Nanobody mutations against an FMN-binding protein

The target, an FMN-binding protein from Gammaproteobacteria: MVREILGHKLGALRVRYWPRNGRSAWILEETGKEQPITVGLVVENGRLLRLSVLIYRESRGDEVRHPFFTDQFKGARLNGTRLDRSIDGVSGATLSVRALTRLAALALYFAGELP

The starting nanobody, numbered sequentially along its chain: QVQLQESGGGLVQAGGSLRLSCAASGGTISRNALAWFRQAPGKAREFAAGITWDGRYTDYEDSVKGRFTISRDNAKNTMYLQMNSLKPEDTAVYYCAATRVGGNIIFVNDPGYAYWGKGTQVTVSS

A model of the two together, with the target as the first chain:
Amino acid sequence: MVREILGHKLGALRVRYWPRNGRSAWILEETGKEQPITVGLVVENGRLLRLSVLIYRESRGDEVRHPFFTDQFKGARLNGTRLDRSIDGVSGATLSVRALTRLAALALYFAGELP
Amino acid sequence: QVQLQESGGGLVQAGGSLRLSCAASGGTISRNALAWFRQAPGKAREFAAGITWDGRYTDYEDSVKGRFTISRDNAKNTMYLQMNSLKPEDTAVYYCAATRVGGNIIFVNDPGYAYWGKGTQVTVSS
């Protein structure tokens, strides 16, 4: 399942995880184009409450940090291995958008699999 | 039910070395990610080192990187922590831990681990 969500073979996955009364917070990381992106996610009852870009290390595409982009994830649910909605991209940041979309799906998956 | 037991703790002079072992019984840990946590007096228990189920990937807290080496022997159902160049600030109770799910997931905080040992004391004197 994780490999299907990420679209690549999993080597190792570093995760910080905080369960809180039906809500969980996650810090996950995935490479965009060349550098890792550190992302915070909050999940409640199978839906994403918030996606925040915590650390962005690329020279281009940092608009993915702004609410006009990140707010698209609010309320998203997992449908199979993908989100239940389309995420409008950011010019010049296609790989970063894909990484963030995959991490959102991954957090939803983990929240449904962990107590 | 998997039970974890640490051994190898003790008193050592600064600059010295210790090797900790974590043996599992009552079930196998060969598909689990494993970690060492430590708790210094008056502090929260904190991640020190982690290893994936197959031993291919490791992760270390910055304060121990380069000095500590985590390893595992799945045939012996055992994990190890080699601790070199020990400092007084390494004084803590060391706990081994195992995930319930995801042998490729190294959780760097407590809630990710389902199984915990009772701890072994390491004391580093100056």
């Amino acid at each position: 399942m994780v490999r299907e969500i990420l679209g690549h073979k999993l080597g190792a996955l570093r995760v910080r995880y905080w369960p809180r009364n039906g809500r969980s917070a996650w810090i996950l990381e995935e490479t965009g184009k060349e550098q890792p992106i550190t992302v915070g996610l909050v999940v409640e009852n199978g839906r994403l409450l918030r996606l925040s870009v915590l650390i962005y290390r690329e020279s281009r595409g940092d608009e993915v940090r702004h609410p006009f982009f990140t707010d698209q994830f609010k309320g998203a649910r997992l449908n199979g291995t993908r989100l239940d909605r389309s995420i409008d991209g950011v010019s010049g940041a296609t790989l970063s958008v894909r990484a963030l979309t995959r991490l959102a799906a991954l957090a939803l998956y983990f929240a449904g699999e962990l107590p | 039910q998997v039970q974890l037991q640490e051994s190898g703790g003790g008193l050592v002079q600064a600059g010295g070395s210790l090797r900790l072992s974590c043996a599992a019984s009552g079930g196998t840990i060969s598909r689990n990610a494993l970690a060492w946590f430590r708790q210094a007096p008056g502090k929260a228990r904190e991640f020190a080192a982690g290893i994936t189920w197959d031993g291919r990937y490791t992760d270390y807290e910055d304060s121990v990187k380069g000095r500590f080496t985590i390893s595992r022997d799945n045939a012996k159902n055992t994990m190890y922590l080699q601790m070199n160049s020990l400092k007084p600030e390494d004084t803590a109770v060391y706990y081994c831990a195992a995930t319930r799910v995801g042998g490729n997931i190294i959780f760097v905080n407590d809630p990710g681990y389902a199984y915990w040992g009772k701890g072994t004391q390491v004391t580093v004197s100056s």

All structures and binding outcomes here were computed, not measured.

Trial 1. Leucine in place of the nanobody's Tyr57, with methionine in place of Asn109, was expected to hurt, and the starting sequence remained the working design. Tyr57, in CDR2, had rested against target Gly11. Asn109, in CDR3, had touched target Arg16 and hydrogen-bonded to the Tyr17 backbone, which methionine's side chain is poorly equipped to do. The variant could not be placed reliably, so the cause remained uncertain.

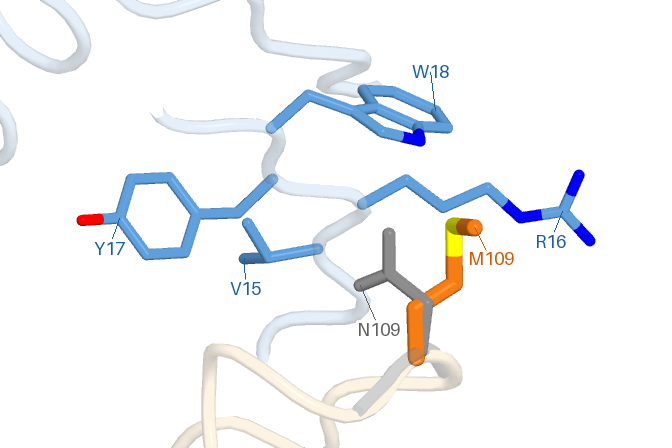
Methionine in place of Asn109, overlaid on the earlier pose near target Val15 to Trp18, with the old side chain gray, the new one orange and the target blue. Here and below, any dashes link polar atoms that lie close in one sampled model; the text counts only contacts that most of the models share.

Trial 2. Tryptophan in place of Asp59 and glycine in place of Asn104 gave a variant expected to be a weaker binder. No dependable complex emerged, and it was dropped. Tryptophan could not reproduce Asp59's salt bridge to target Arg14, while glycine may have loosened CDR3 where Asn104 had touched target Leu10 and paired with the Leu13 backbone.

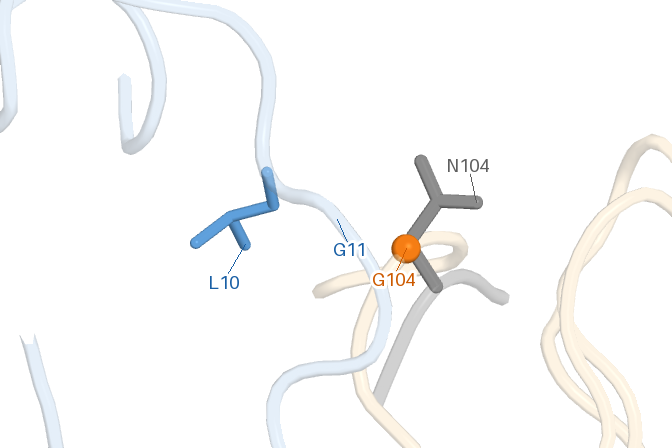
Glycine in place of Asn104, with target Leu10 and Gly11.

Trial 3. Alanine in place of Asp59, with asparagine in place of Val108, was predicted to be damaging and was not kept. The binding geometry became uncertain. Alanine again removed the charge facing target Arg14. Val108 had bonded to the target's Val15 backbone and leaned on Arg16, whose hydrocarbon stem may suit a nonpolar neighbour better than an amide.

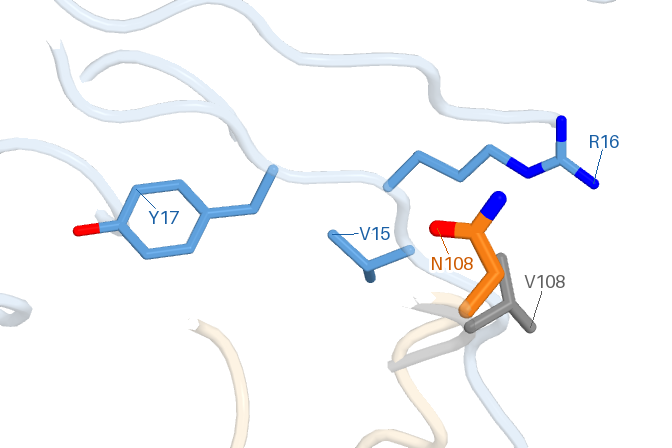
Asparagine in place of Val108, overlaid on the earlier pose near target Val15, Arg16 and Tyr17.

Trial 4. Arginine in place of Gly102 and valine in place of Ile105, both in CDR3, were expected to help, and the variant became the working design. Neither glycine nor arginine engaged the target consistently. The smaller valine kept isoleucine's hydrophobic contacts with target Leu13, Val15 and Phe110. Nanobody Val101 now reached that phenylalanine too, while Asn104 left target Leu10. The loop may have settled better, though neither mutation could be credited alone.

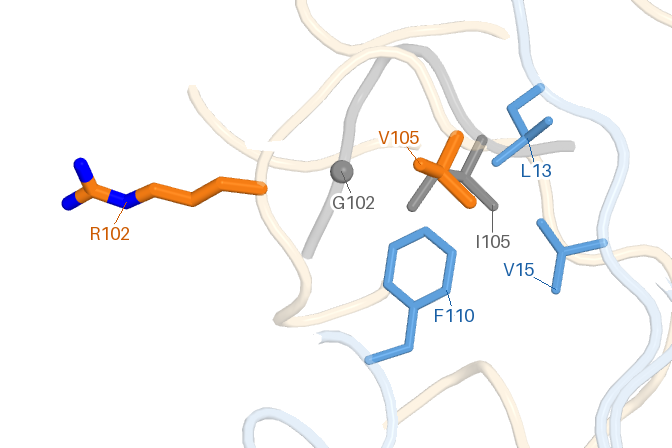
Valine in place of Ile105 and arginine in place of Gly102, with target Leu13, Val15 and Phe110.

Trial 5. Leucine in place of Val105, with aspartate in place of Asn109, was expected to hurt badly. The variant had no credible pose and was discarded. Leucine branches farther from the backbone than valine or isoleucine, and may have fitted poorly among target Leu13, Val15 and Phe110. Aspartate lacks the amide hydrogen donor with which Asn109 may have bonded to the target's Tyr17 backbone.

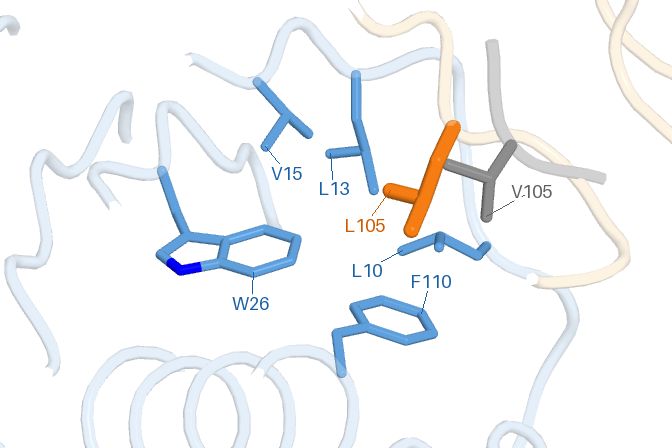
Leucine in place of Val105, with target Leu10, Leu13, Val15, Trp26 and Phe110.

Trial 6. With glycine in place of Ala33 and phenylalanine in place of Val108, the nanobody was expected to be a much stronger binder, and both mutations entered the working design. Position 33, in CDR1, had no persistent target contact before or after. Phe108 kept valine's backbone bond to target Val15 and its packing against Arg14 and Arg16, while nanobody Val105 lost touch with target Leu13. An aromatic face can stack against arginines, a plausible source of the gain, although glycine may have helped indirectly.

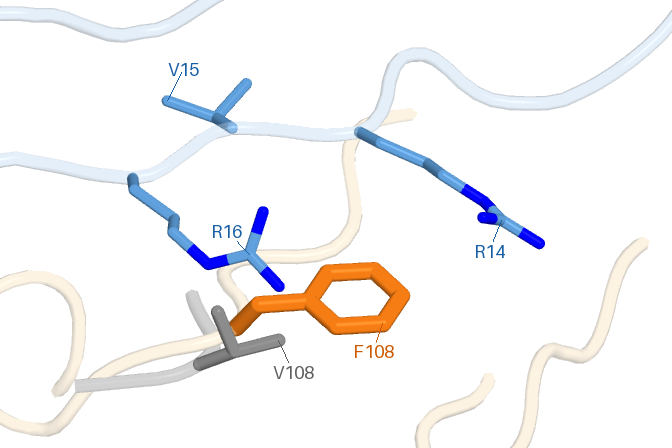
Phenylalanine in place of Val108, with target Arg14, Val15 and Arg16.

Trial 7. Glutamate in place of Arg102 and valine in place of Phe108 were predicted to be damaging, so the working design stood. Both residues at 102 only grazed target Val2. Valine kept the ring's partners, and nanobody Phe107 even gained target Phe110. The contacts thus did not explain the decline; a smaller surface against the arginines or the charge reversal could have contributed.

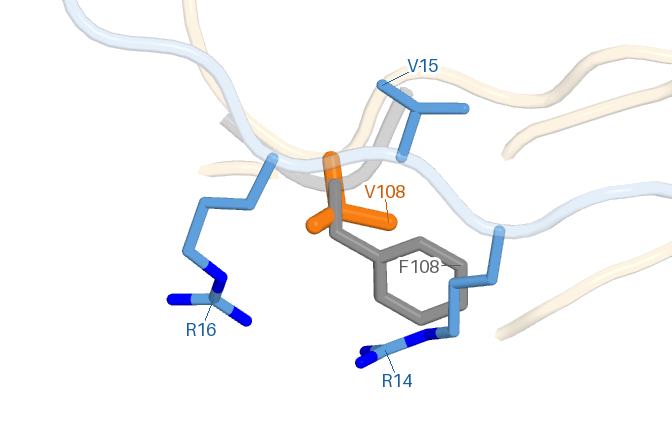
Valine in place of Phe108, with target Arg14, Val15 and Arg16.

Trial 8. Leucine in place of Tyr57, with glutamate in place of Phe108, was predicted to be severely damaging and was set aside. Leucine still touched target Gly11 and Ala12 but lost tyrosine's contact with Leu10 and hydrogen bond to the Gly11 backbone. Glutamate kept target Arg14 and the Val15 backbone bond but lost Arg16. Despite its complementary charge it formed no salt bridge, suggesting that packing mattered more here.

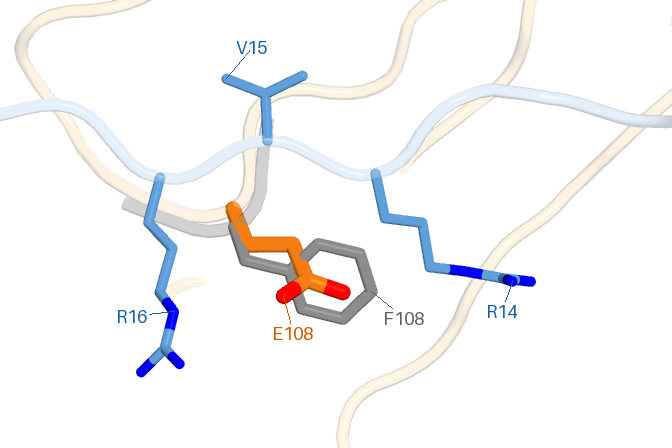
Glutamate in place of Phe108, with target Arg14, Val15 and Arg16.

Trial 9. Tyrosine in place of Phe107 and leucine in place of Phe108 were expected to hurt considerably, and neither was retained. Leu108 preserved the old contacts and added a hydrogen bond from its backbone to target Arg16. Tyr107 stayed against target Val15 and Tyr17 but lost Leu114, and nanobody Val101 lost both Leu114 and Phe110 of the target. Perhaps the hydroxyl disturbed this hydrophobic patch, outweighing new contacts from nanobody Asn104, Val105 and Pro111.

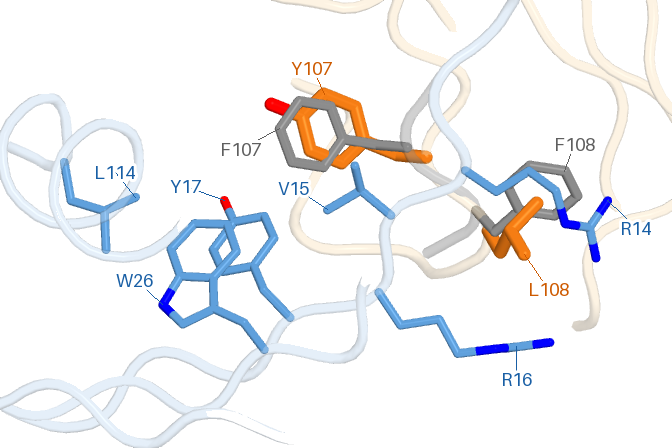
Leucine in place of Phe108 and tyrosine in place of Phe107, with target Arg14 to Tyr17, Trp26 and Leu114.

Trial 10. Isoleucine in place of Phe107, with tyrosine in place of Asn109, was expected to give a far weaker binder. The variant, whose placement was unreliable, was rejected. Isoleucine may not have spanned target Val15, Tyr17 and Leu114 as the ring had, and tyrosine was probably too long to repeat asparagine's backbone hydrogen bond.

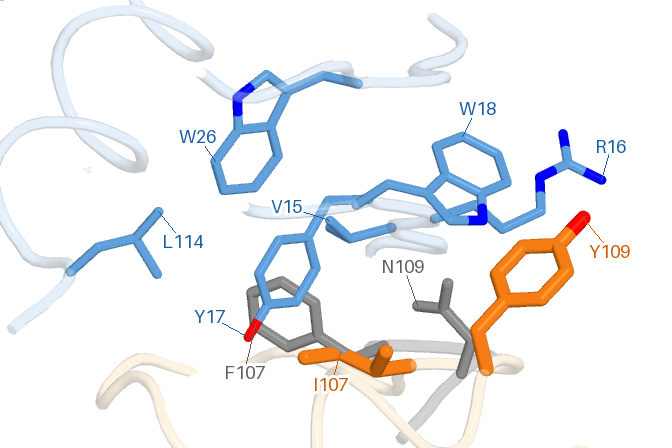
Tyrosine in place of Asn109 and isoleucine in place of Phe107, with target Val15 to Trp18, Trp26 and Leu114.

Trial 11. Valine in place of Asp59 and glycine in place of Asn104 were predicted to be highly damaging, leaving the working design unchanged. No convincing pose was found. As in trial 2, the pair removed both the acid facing target Arg14 and the side chain at 104, now beside target Ala12, so their effects could not be separated.

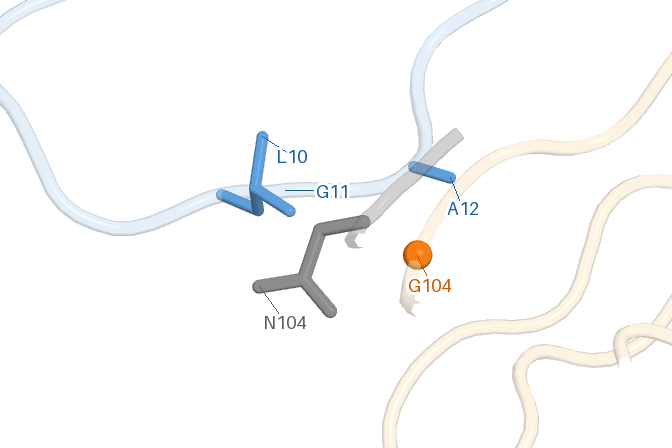
Glycine in place of Asn104, with target Leu10, Gly11 and Ala12.

Trial 12. Tyrosine in place of Asn32, with arginine in place of Pro111, was expected to hurt greatly and went no further. The complex was poorly defined. Asn32, in CDR1, had made no lasting target contact, whereas Pro111 had lain against target Tyr17 and Pro19. A flexible, charged side chain probably substituted poorly for that compact ring.

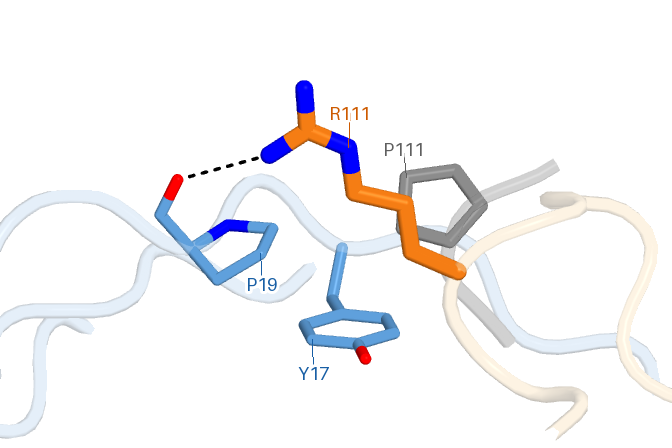
Arginine in place of Pro111, with target Tyr17 and Pro19.

Trial 13. Glutamate in place of Gly103 and methionine in place of Phe107 made for a much weaker predicted binder, which lacked a trustworthy pose and was abandoned. Gly103 had only brushed target Val2, but its flexibility may have served the loop. Methionine, though hydrophobic, lacked the flat face that Phe107 had presented to target Val15, Tyr17 and Leu114.

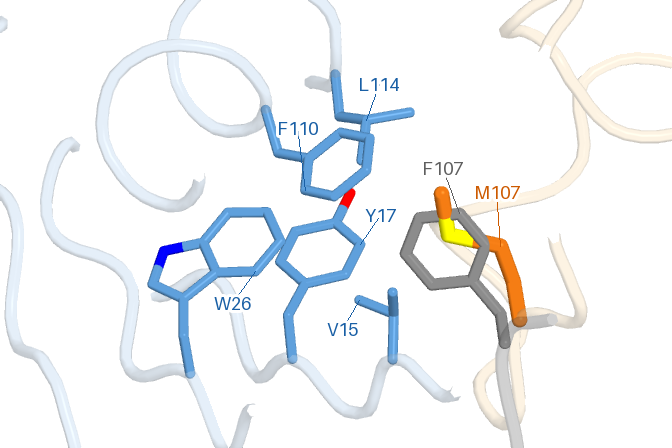
Methionine in place of Phe107, with target Val15, Tyr17, Trp26, Phe110 and Leu114.

Trial 14. Valine in place of Phe108, with arginine in place of Pro111, was predicted to be very damaging and was not adopted. The nanobody could not be positioned with confidence. Val108 had supported a pose in trial 7, which cast suspicion on the loss of proline's packing against target Tyr17 and Pro19.

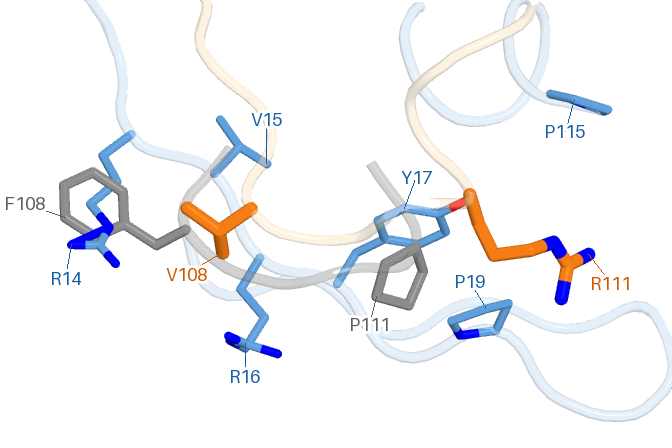
Valine in place of Phe108 and arginine in place of Pro111, with target Arg14 to Tyr17, Pro19 and Pro115.

Trial 15. Tyrosine in place of Asn32 and isoleucine in place of Thr99 were predicted to be advantageous, and both joined the working design. Tyr32 stayed clear of the target, while Ile99, in CDR3, just reached target Leu114, which threonine had not. Nanobody Val101 lost that leucine, but Val105 regained target Leu13, and Phe107 added target Trp26 and Phe110. The benefit may therefore have come indirectly, through better seating of CDR3. Tyr32's presence here also pointed to Arg111 as the problem in trial 12.

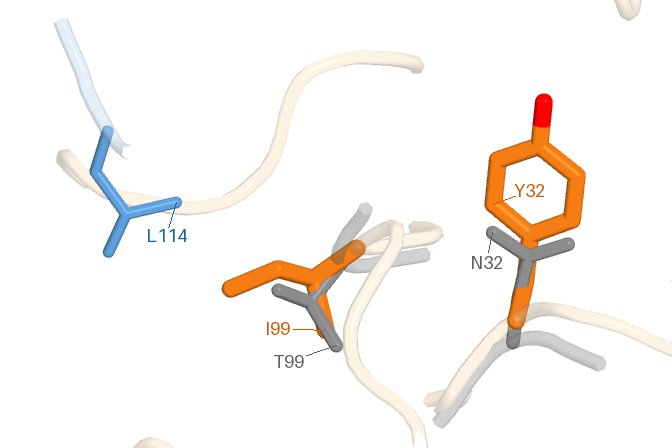
Isoleucine in place of Thr99 and tyrosine in place of Asn32, with target Leu114.

Trial 16. Tyrosine in place of Arg102, with asparagine in place of Phe107, was expected to hurt severely. It yielded no reliable pose and was not carried forward. Arg102 had merely skimmed target Val2, whereas Phe107 had nestled among target Val15, Tyr17, Trp26, Phe110 and Leu114. A small polar amide in that hydrophobic setting was the likelier cause.

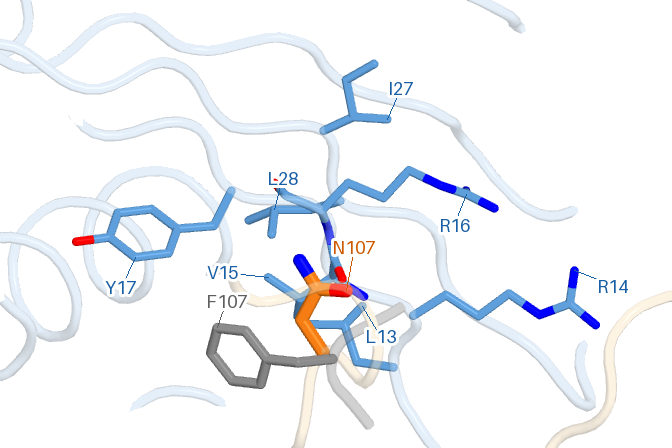
Asparagine in place of Phe107, overlaid on the earlier pose near target Leu13 to Tyr17, Ile27 and Leu28.

Trial 17. With valine in place of Phe108 and serine in place of Asn109, the variant was expected to be a far weaker binder, and the working design stayed. Valine kept phenylalanine's partners, serine kept the contact with target Arg16 and the bond to the Tyr17 backbone, and nanobody Val105 gained target Val2. The contacts did not account for the drop, although smaller side chains may have covered the arginines less well.

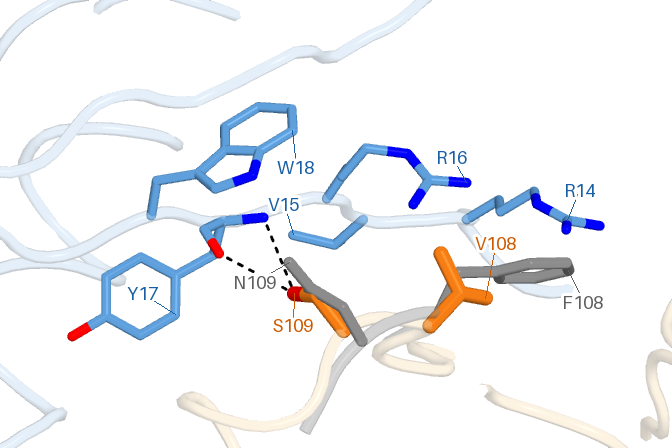
Valine in place of Phe108 and serine in place of Asn109, with target Arg14 to Trp18.

The best design came from trial 15 and carried Tyr32, Gly33, Ile99, Arg102, Val105 and Phe108. It had a confidently modelled interface and was expected to be a much stronger binder than the starting nanobody.

Its sequence: QVQLQESGGGLVQAGGSLRLSCAASGGTISRYGLAWFRQAPGKAREFAAGITWDGRYTDYEDSVKGRFTISRDNAKNTMYLQMNSLKPEDTAVYYCAAIRVRGNVIFFNDPGYAYWGKGTQVTVSS

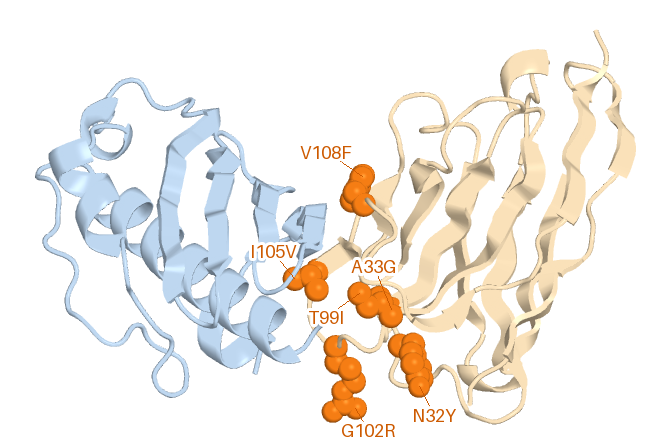
The whole final complex, with the target pale blue, the nanobody pale orange and side chains that differ from the start as orange spheres.

The predictions favored a CDR3 running along the target's strand, with the backbones of nanobody Asn104, Ile106 and Phe108 pairing with target Leu13 and Val15. On the hydrophobic side, they favored valines at 101 and 105 against the target's helical Phe110, and phenylalanine at 107 reaching from target Val15 and Tyr17 to Trp26 and Leu114. On the other side, they favored an aromatic ring at 108 against target Arg14 and Arg16, and an acid at 59 to pair with Arg14. Tyr57 covered the target's Gly11–Ala12 loop, Asn109 bonded to its Tyr17 backbone, and Pro111 met its Tyr17 and Pro19.

Because mutations came in pairs, these preferences remained inferences. The predictions argued against removing the acid at 59, putting glycine at 104 or arginine at 111, and replacing Tyr57, Asn109 or either phenylalanine at 107 and 108, even with a similar residue.